# Minibinder swaps against a Bowmanella DnaJ domain-containing protein

The target is a DnaJ domain-containing protein from Bowmanella.

Target sequence: MTDTPALKSLLHNWLQQTPEGLSEYELIQRLKSPEAGIYPPSLDLSDPLVLFKSHFLLFNQLYGLRDELRRTGLGDLLISASRIQLLPATAGSPGIASQDSLRDYYMDWQHFEQSSREGVTDLLDDFWRRMAGVLSEDERREALRILELPEDADTRQIRRQYKRLMHKHHPDKGGEGQRSRALTEAYRKLL

Starting minibinder: MSRGQRLFERLREKALEESGGKPPEDPREAERIFQKAIAGVLRLSPRQARFLLRAVAFDIAILEQ

Co-folded model of the target and the binder:
């Protein structure tokens, strides 16, 4: 991979031409283009190591560009995977130290050099395992909300409340039928 | 909180809808649920949604270290 001034300048030019900003995906597609020739056209972003290294390289350059803009007083840069955008210079911020763990990470090439397919795959698997737990907890919380119970309700409280609500909502047509089904669905999820 | 973390927080409600009230059984199912959620919220193609989620996942995982 080439060092840096040519890529950084190219990114800067594209962002200047697109004041509303570009997504990371859009930038990578431009970097793969024959005109740019920075990333191989065959770059396979479905491969997690390839994705990680491509993301790392791009963010390294973007944080470097942001540092230059801030140092020279010429601007600032919004950096996120969903949108990268040139911003006006930040008048009151340069003297206030703030932690920027992502900048520190992506500016450290040891992380790029030491990355492995196994390590990147494990990182993604661990992240999504945690998100599966978050979704499962969100499902439980919503079911308890439907039964009008606190988050710490136990099985006996759930059964008692379900019976109470089902008794209270005798069958009548329309909205009460829909509510009875919602109560039963919520109860079933908590069994 | 990072921009990626805020995005994931907004996606949890939509992801709950996409799960259809069935908890995900494994990490791949969770990823698919969030891919559908972000694709709908941001109007992305499946390829764009997968890319964005994985990039954001890296950033969030790094921030939580």

All structures and outcomes here are computed predictions, and none has been tested experimentally.

## A to T at position 30, A to P at position 55

This mutant has much weaker predicted binding than the starting design, which remains the working design. In the binder's second helix, A30 rests against target A132, whereas T30 only grazes it. In the third helix, P55 presses more closely on target E24, L51 and H55 than alanine does. Proline lacks a backbone NH and may distort that helix, though neither swap is isolated here.

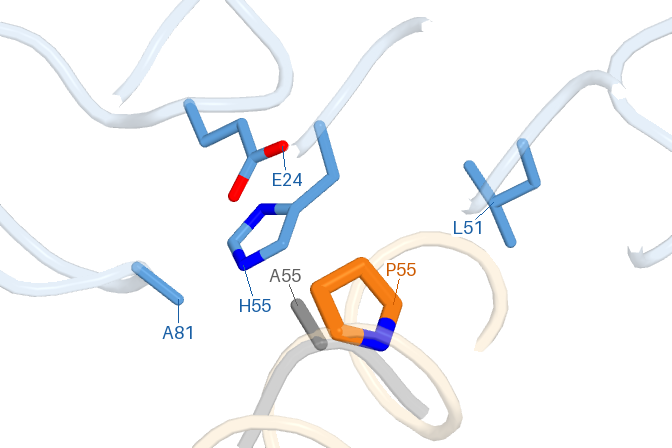
A to P at position 55 beside target E24, L51, H55 and A81, with the old side chain gray, the new one orange and target residues blue. Dashes in these pictures mark polar contacts in a single prediction; the text follows the consensus of the predictions, so the two can differ.

## R to N at position 3, G to W at position 21

Predicted binding is weaker, and neither swap is kept. Binder R3, in the first helix, lies against target L78 and S80, while N3 makes no lasting contact. In the following loop, W21 gains packing on target E142, I146 and K189, plus a backbone hydrogen bond to K189. Farther away, binder R54 loses its hydrogen bond to the backbone of target S46.

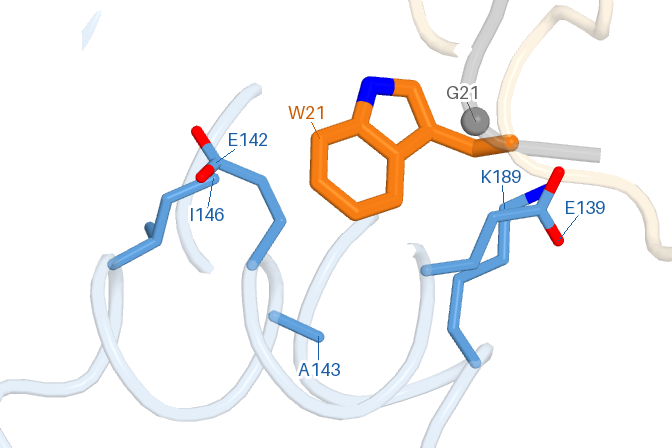
G to W at position 21, with target E139, E142, I146 and K189.

## R to P at position 3, A to T at position 30

The pair leaves predicted binding essentially unchanged and is not adopted. Binder P3 keeps target S80, gives up L78 and removes a positive charge near target R83. T30 now nestles against target W128, M131 and A132. Threonine can thus be accommodated in this combination, which points toward the proline at position 55 as the earlier problem.

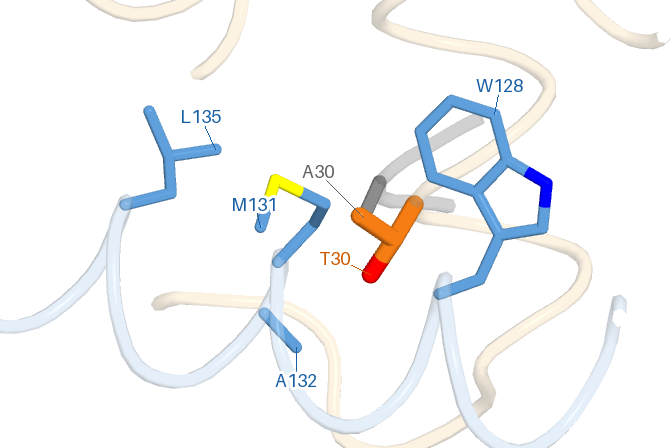
A to T at position 30, with target W128, M131, A132 and L135.

## G to A at position 21, E to N at position 31

These swaps make predicted binding much weaker and are discarded. Binder G21 only brushes the target, while E31 in the second helix leans on target W128. The shorter asparagine might cover that ring less well, but the mutant cannot be placed reliably, so its contacts are unknown.

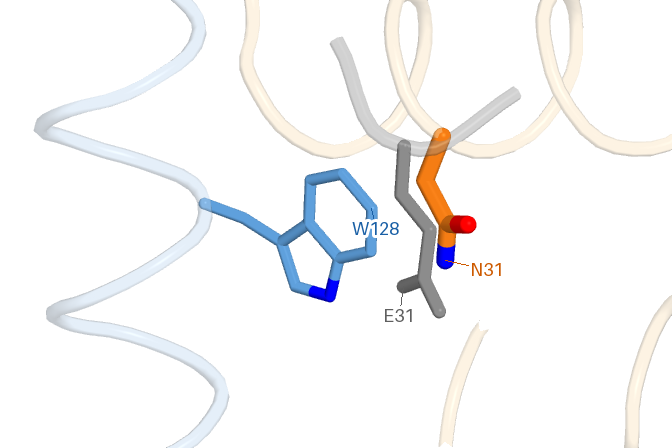
E to N at position 31, with target W128.

## A to P at position 30, L to R at position 52

Predicted binding is far weaker, and the working design stands. Binder A30 originally meets target A132, and L52 in the third helix covers target A81 and S82. No dependable binding geometry emerges for the mutant. A helical proline or a charge in place of leucine could each be responsible.

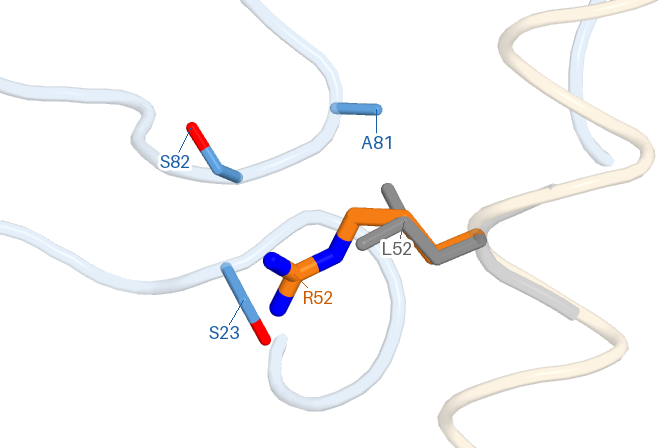
L to R at position 52, with target S23, A81 and S82.

## P to A at position 27, F to L at position 58

Predicted binding is stronger, and this mutant becomes the working design. Binder A27, early in the second helix, retains proline's contacts with target W128 and R129. In the third helix, L58 keeps target L51, F52 and L124 but relinquishes H55, V120 and L123.

Nearby, binder A57 gains target W128, binder A61 gains target F127, and binder R54 adds a hydrogen bond to the backbone of target L45. The smaller leucine may let the helix settle more closely, although the two swaps cannot be credited separately.

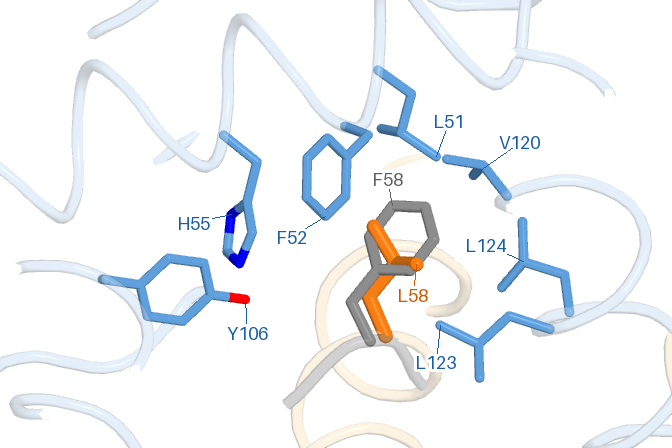
F to L at position 58, with target L51, F52, H55, V120, L123 and L124.

## S to L at position 19, E to D at position 31

Much weaker predicted binding rules this pair out. Binder loop residue L19 touches target L135 and E139 but has no hydroxyl for the hydrogen bond serine makes to E139. D31 still reaches target W128, while binder A57 loses it. The missing hydrogen bond or aspartate's lower helix propensity could contribute.

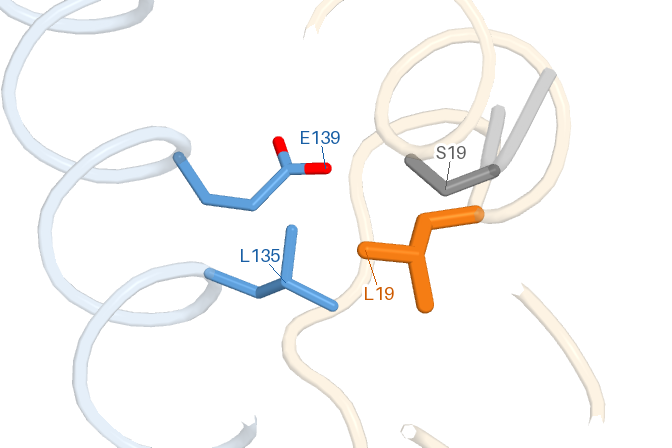
S to L at position 19, with target L135 and E139.

## A to L at position 55

Predicted binding is about the same, so alanine stays. Binder L55 fills out the faint contacts with target E24, H55 and A81 and adds L51, while binder I62 loses target Y106. The site appears to have room for a larger side chain without rewarding it.

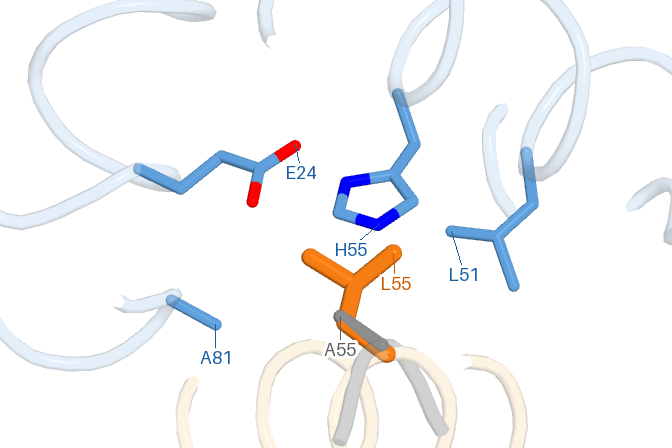
A to L at position 55, with target E24, L51, H55 and A81.

## F to M at position 34

This swap gives stronger predicted binding and joins the working design. Binder M34, in the second helix, sits against target W128 and L135, as phenylalanine does. A flexible hydrophobic chain may fit these neighbors better than a rigid ring. Elsewhere, binder R12 and P23 gain target L135 and E139, respectively, while binder R3 and A27 lose target S80 and R129.

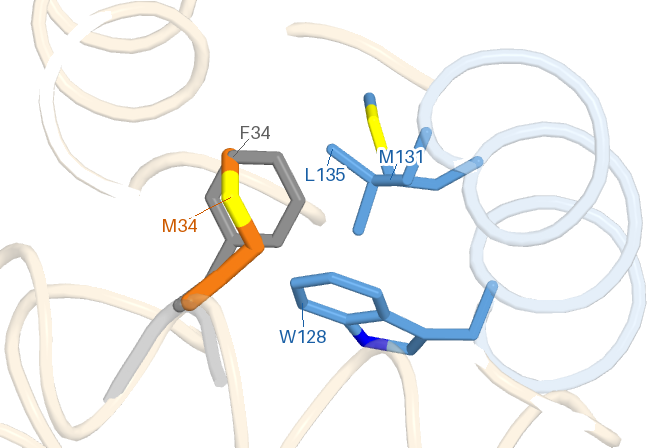
F to M at position 34, with target W128, M131 and L135.

## G to R at position 21

There is no appreciable change in predicted binding, and glycine is retained. In the working design, the backbone of binder G21 hydrogen-bonds to target K189. R21 trades this for a salt bridge with target E139, apparently an even exchange.

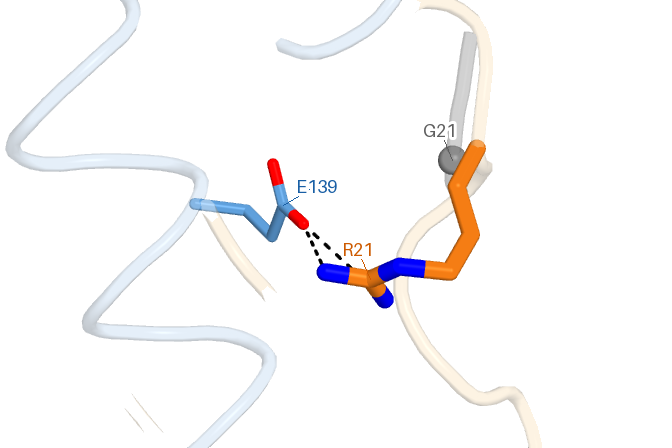
G to R at position 21, with target E139.

## A to H at position 30, Q to F at position 65

The mutant is dropped because predicted binding is much weaker. Binder H30 contacts target W128, M131 and A132 and hydrogen-bonds to the backbones of W128 and A132. At the binder's C terminus, F65 meets target D126 and R130 instead of L123. Meanwhile, binder R12 loses its salt bridge with target D138, and binder L16 loses target E139. The local gains may come at the first helix's expense.

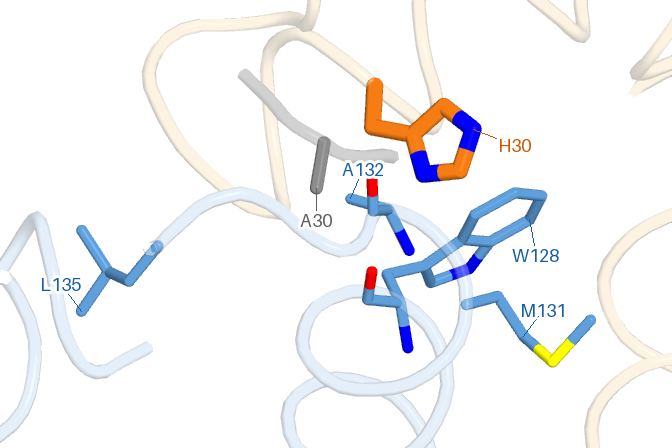
A to H at position 30, with target W128, M131, A132 and L135.

## A to I at position 30

Predicted binding is much weaker with this single swap, so alanine remains. Binder I30 meets target W128 and L135 instead of A132. Binder P24 also loses target A132, and binder M34 loses target L135. Isoleucine is probably too bulky for this close approach, which the smaller threonine can tolerate in one combination.

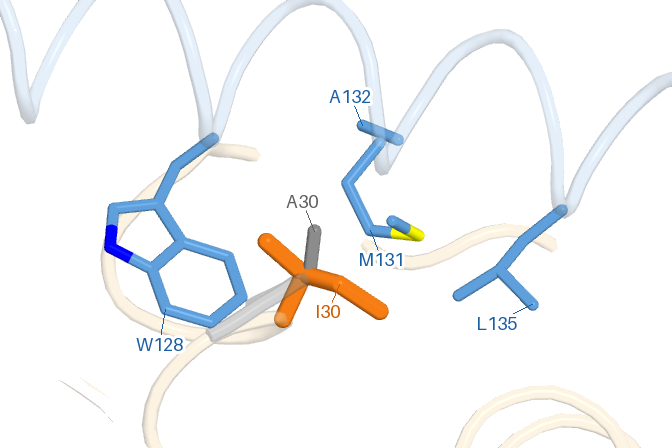
A to I at position 30, with target W128, M131, A132 and L135.

## R to G at position 54, A to M at position 57

Together these third-helix swaps yield far weaker predicted binding and are set aside. Binder G54 cannot reproduce arginine's hydrogen bonds to the backbones of target L45 and S46. M57 adds target L124 to F127 and W128, but binder F8 loses target W128. Lost anchoring, a floppier helix or crowding could each contribute.

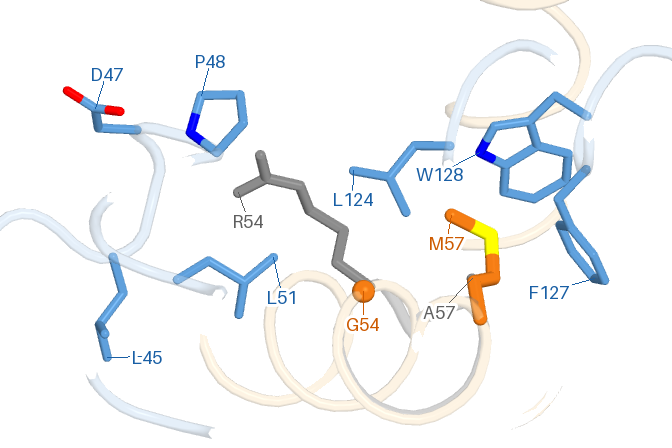
R to G at position 54 and A to M at position 57, with target L45, L51, L124, F127 and W128.

## L to F at position 52

Predicted binding becomes much weaker, and leucine stays. Binder F52 covers target A81 and S82 just as leucine does, and binder R3 regains target S80. These contacts do not explain the decline.

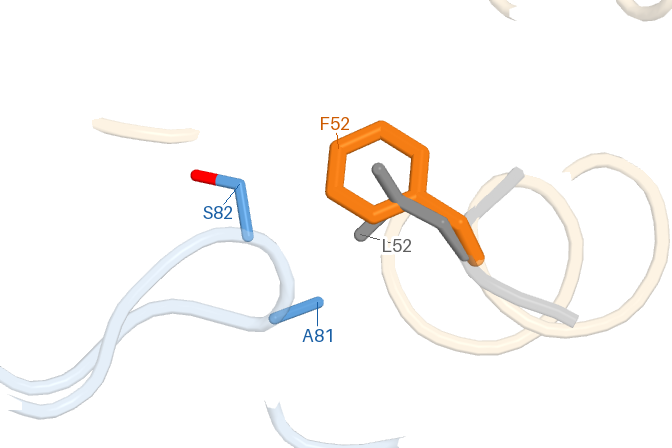
L to F at position 52, with target A81 and S82.

## F to R at position 8, R to E at position 50

This mutant shows much weaker predicted binding and is not kept. Binder F8, in the first helix, lies on target F127, W128 and M131, whereas R50 in the third merely skims target S46. Putting a charge against that hydrophobic patch is the likelier cause, but the swaps are not separated and the mutant's placement is too uncertain to assign contacts.

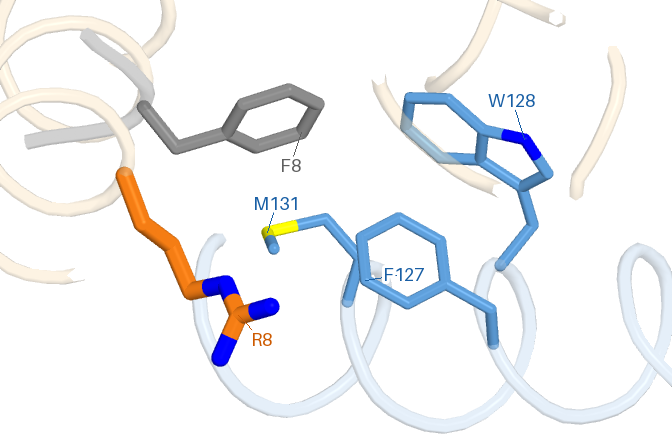
F to R at position 8, overlaid on the earlier design's pose, with target F127, W128 and M131.

## P to T at position 24

The result is far weaker predicted binding, so proline is retained. Binder loop residue T24 keeps target A132 and L135 and adds hydrogen bonds to target S136 and E139. However, binder F8 loses target F127 and W128. Proline's rigidity may hold the loop in a shape that supports the first helix's packing.

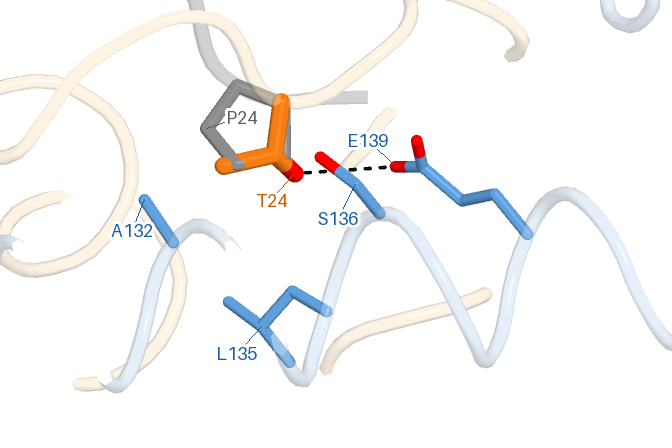
P to T at position 24, with target A132, L135, S136 and E139.

## D to T at position 26

Predicted binding hardly changes, and the working design is left as it is. Both residues at this binder loop position only graze target A132, consistent with a peripheral role.

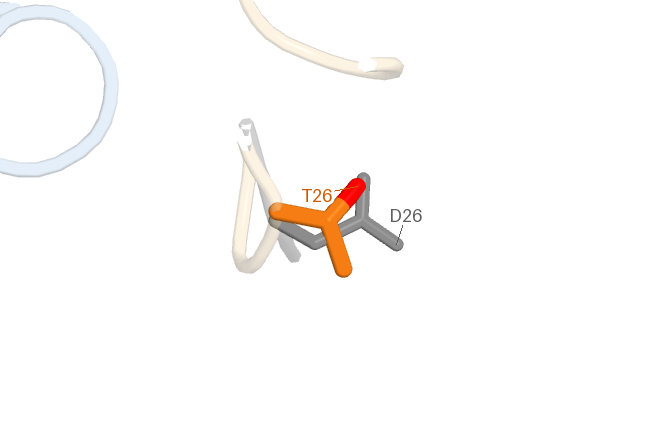
D to T at position 26, with no target residue close enough to draw.

## Final design and target preferences

The best design carries P to A at position 27, F to M at position 34 and F to L at position 58. Its predicted binding is much stronger than the starting design's, with a confidently modelled interface.

Final sequence: MSRGQRLFERLREKALEESGGKPPEDAREAERIMQKAIAGVLRLSPRQARFLLRAVALDIAILEQ

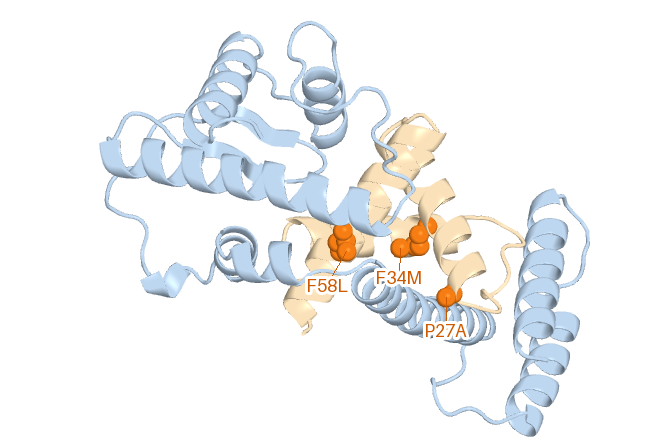
The final complex, with the target pale blue, the binder pale orange and the changed side chains as orange spheres.

The predictions favor well-fitted hydrophobic coverage of target F127, W128, M131 and L135, supplied by aromatic F8, flexible M34 and small A57 on the binder. Against target L51, F52 and L124, they favor leucine at binder position 58, tested only alongside alanine at 27. Binder F51, never varied, covers the patch around target Y25 and I28.

The favored polar contacts join binder R54 to the backbones of target L45 and S46, and binder R12 to target D138. Binder D59 also hydrogen-bonds to target H55 and Y106, and binder E64 pairs with target R130, though neither is tested by a swap.

The predictions also favor keeping binder position 24 as proline, 30 small and 52 leucine. They argue against bulk at 30, an aromatic ring at 52 and, less certainly, charge at 8 or proline within the helices at 30 and 55. Added local contacts are a poor guide when packing elsewhere is lost.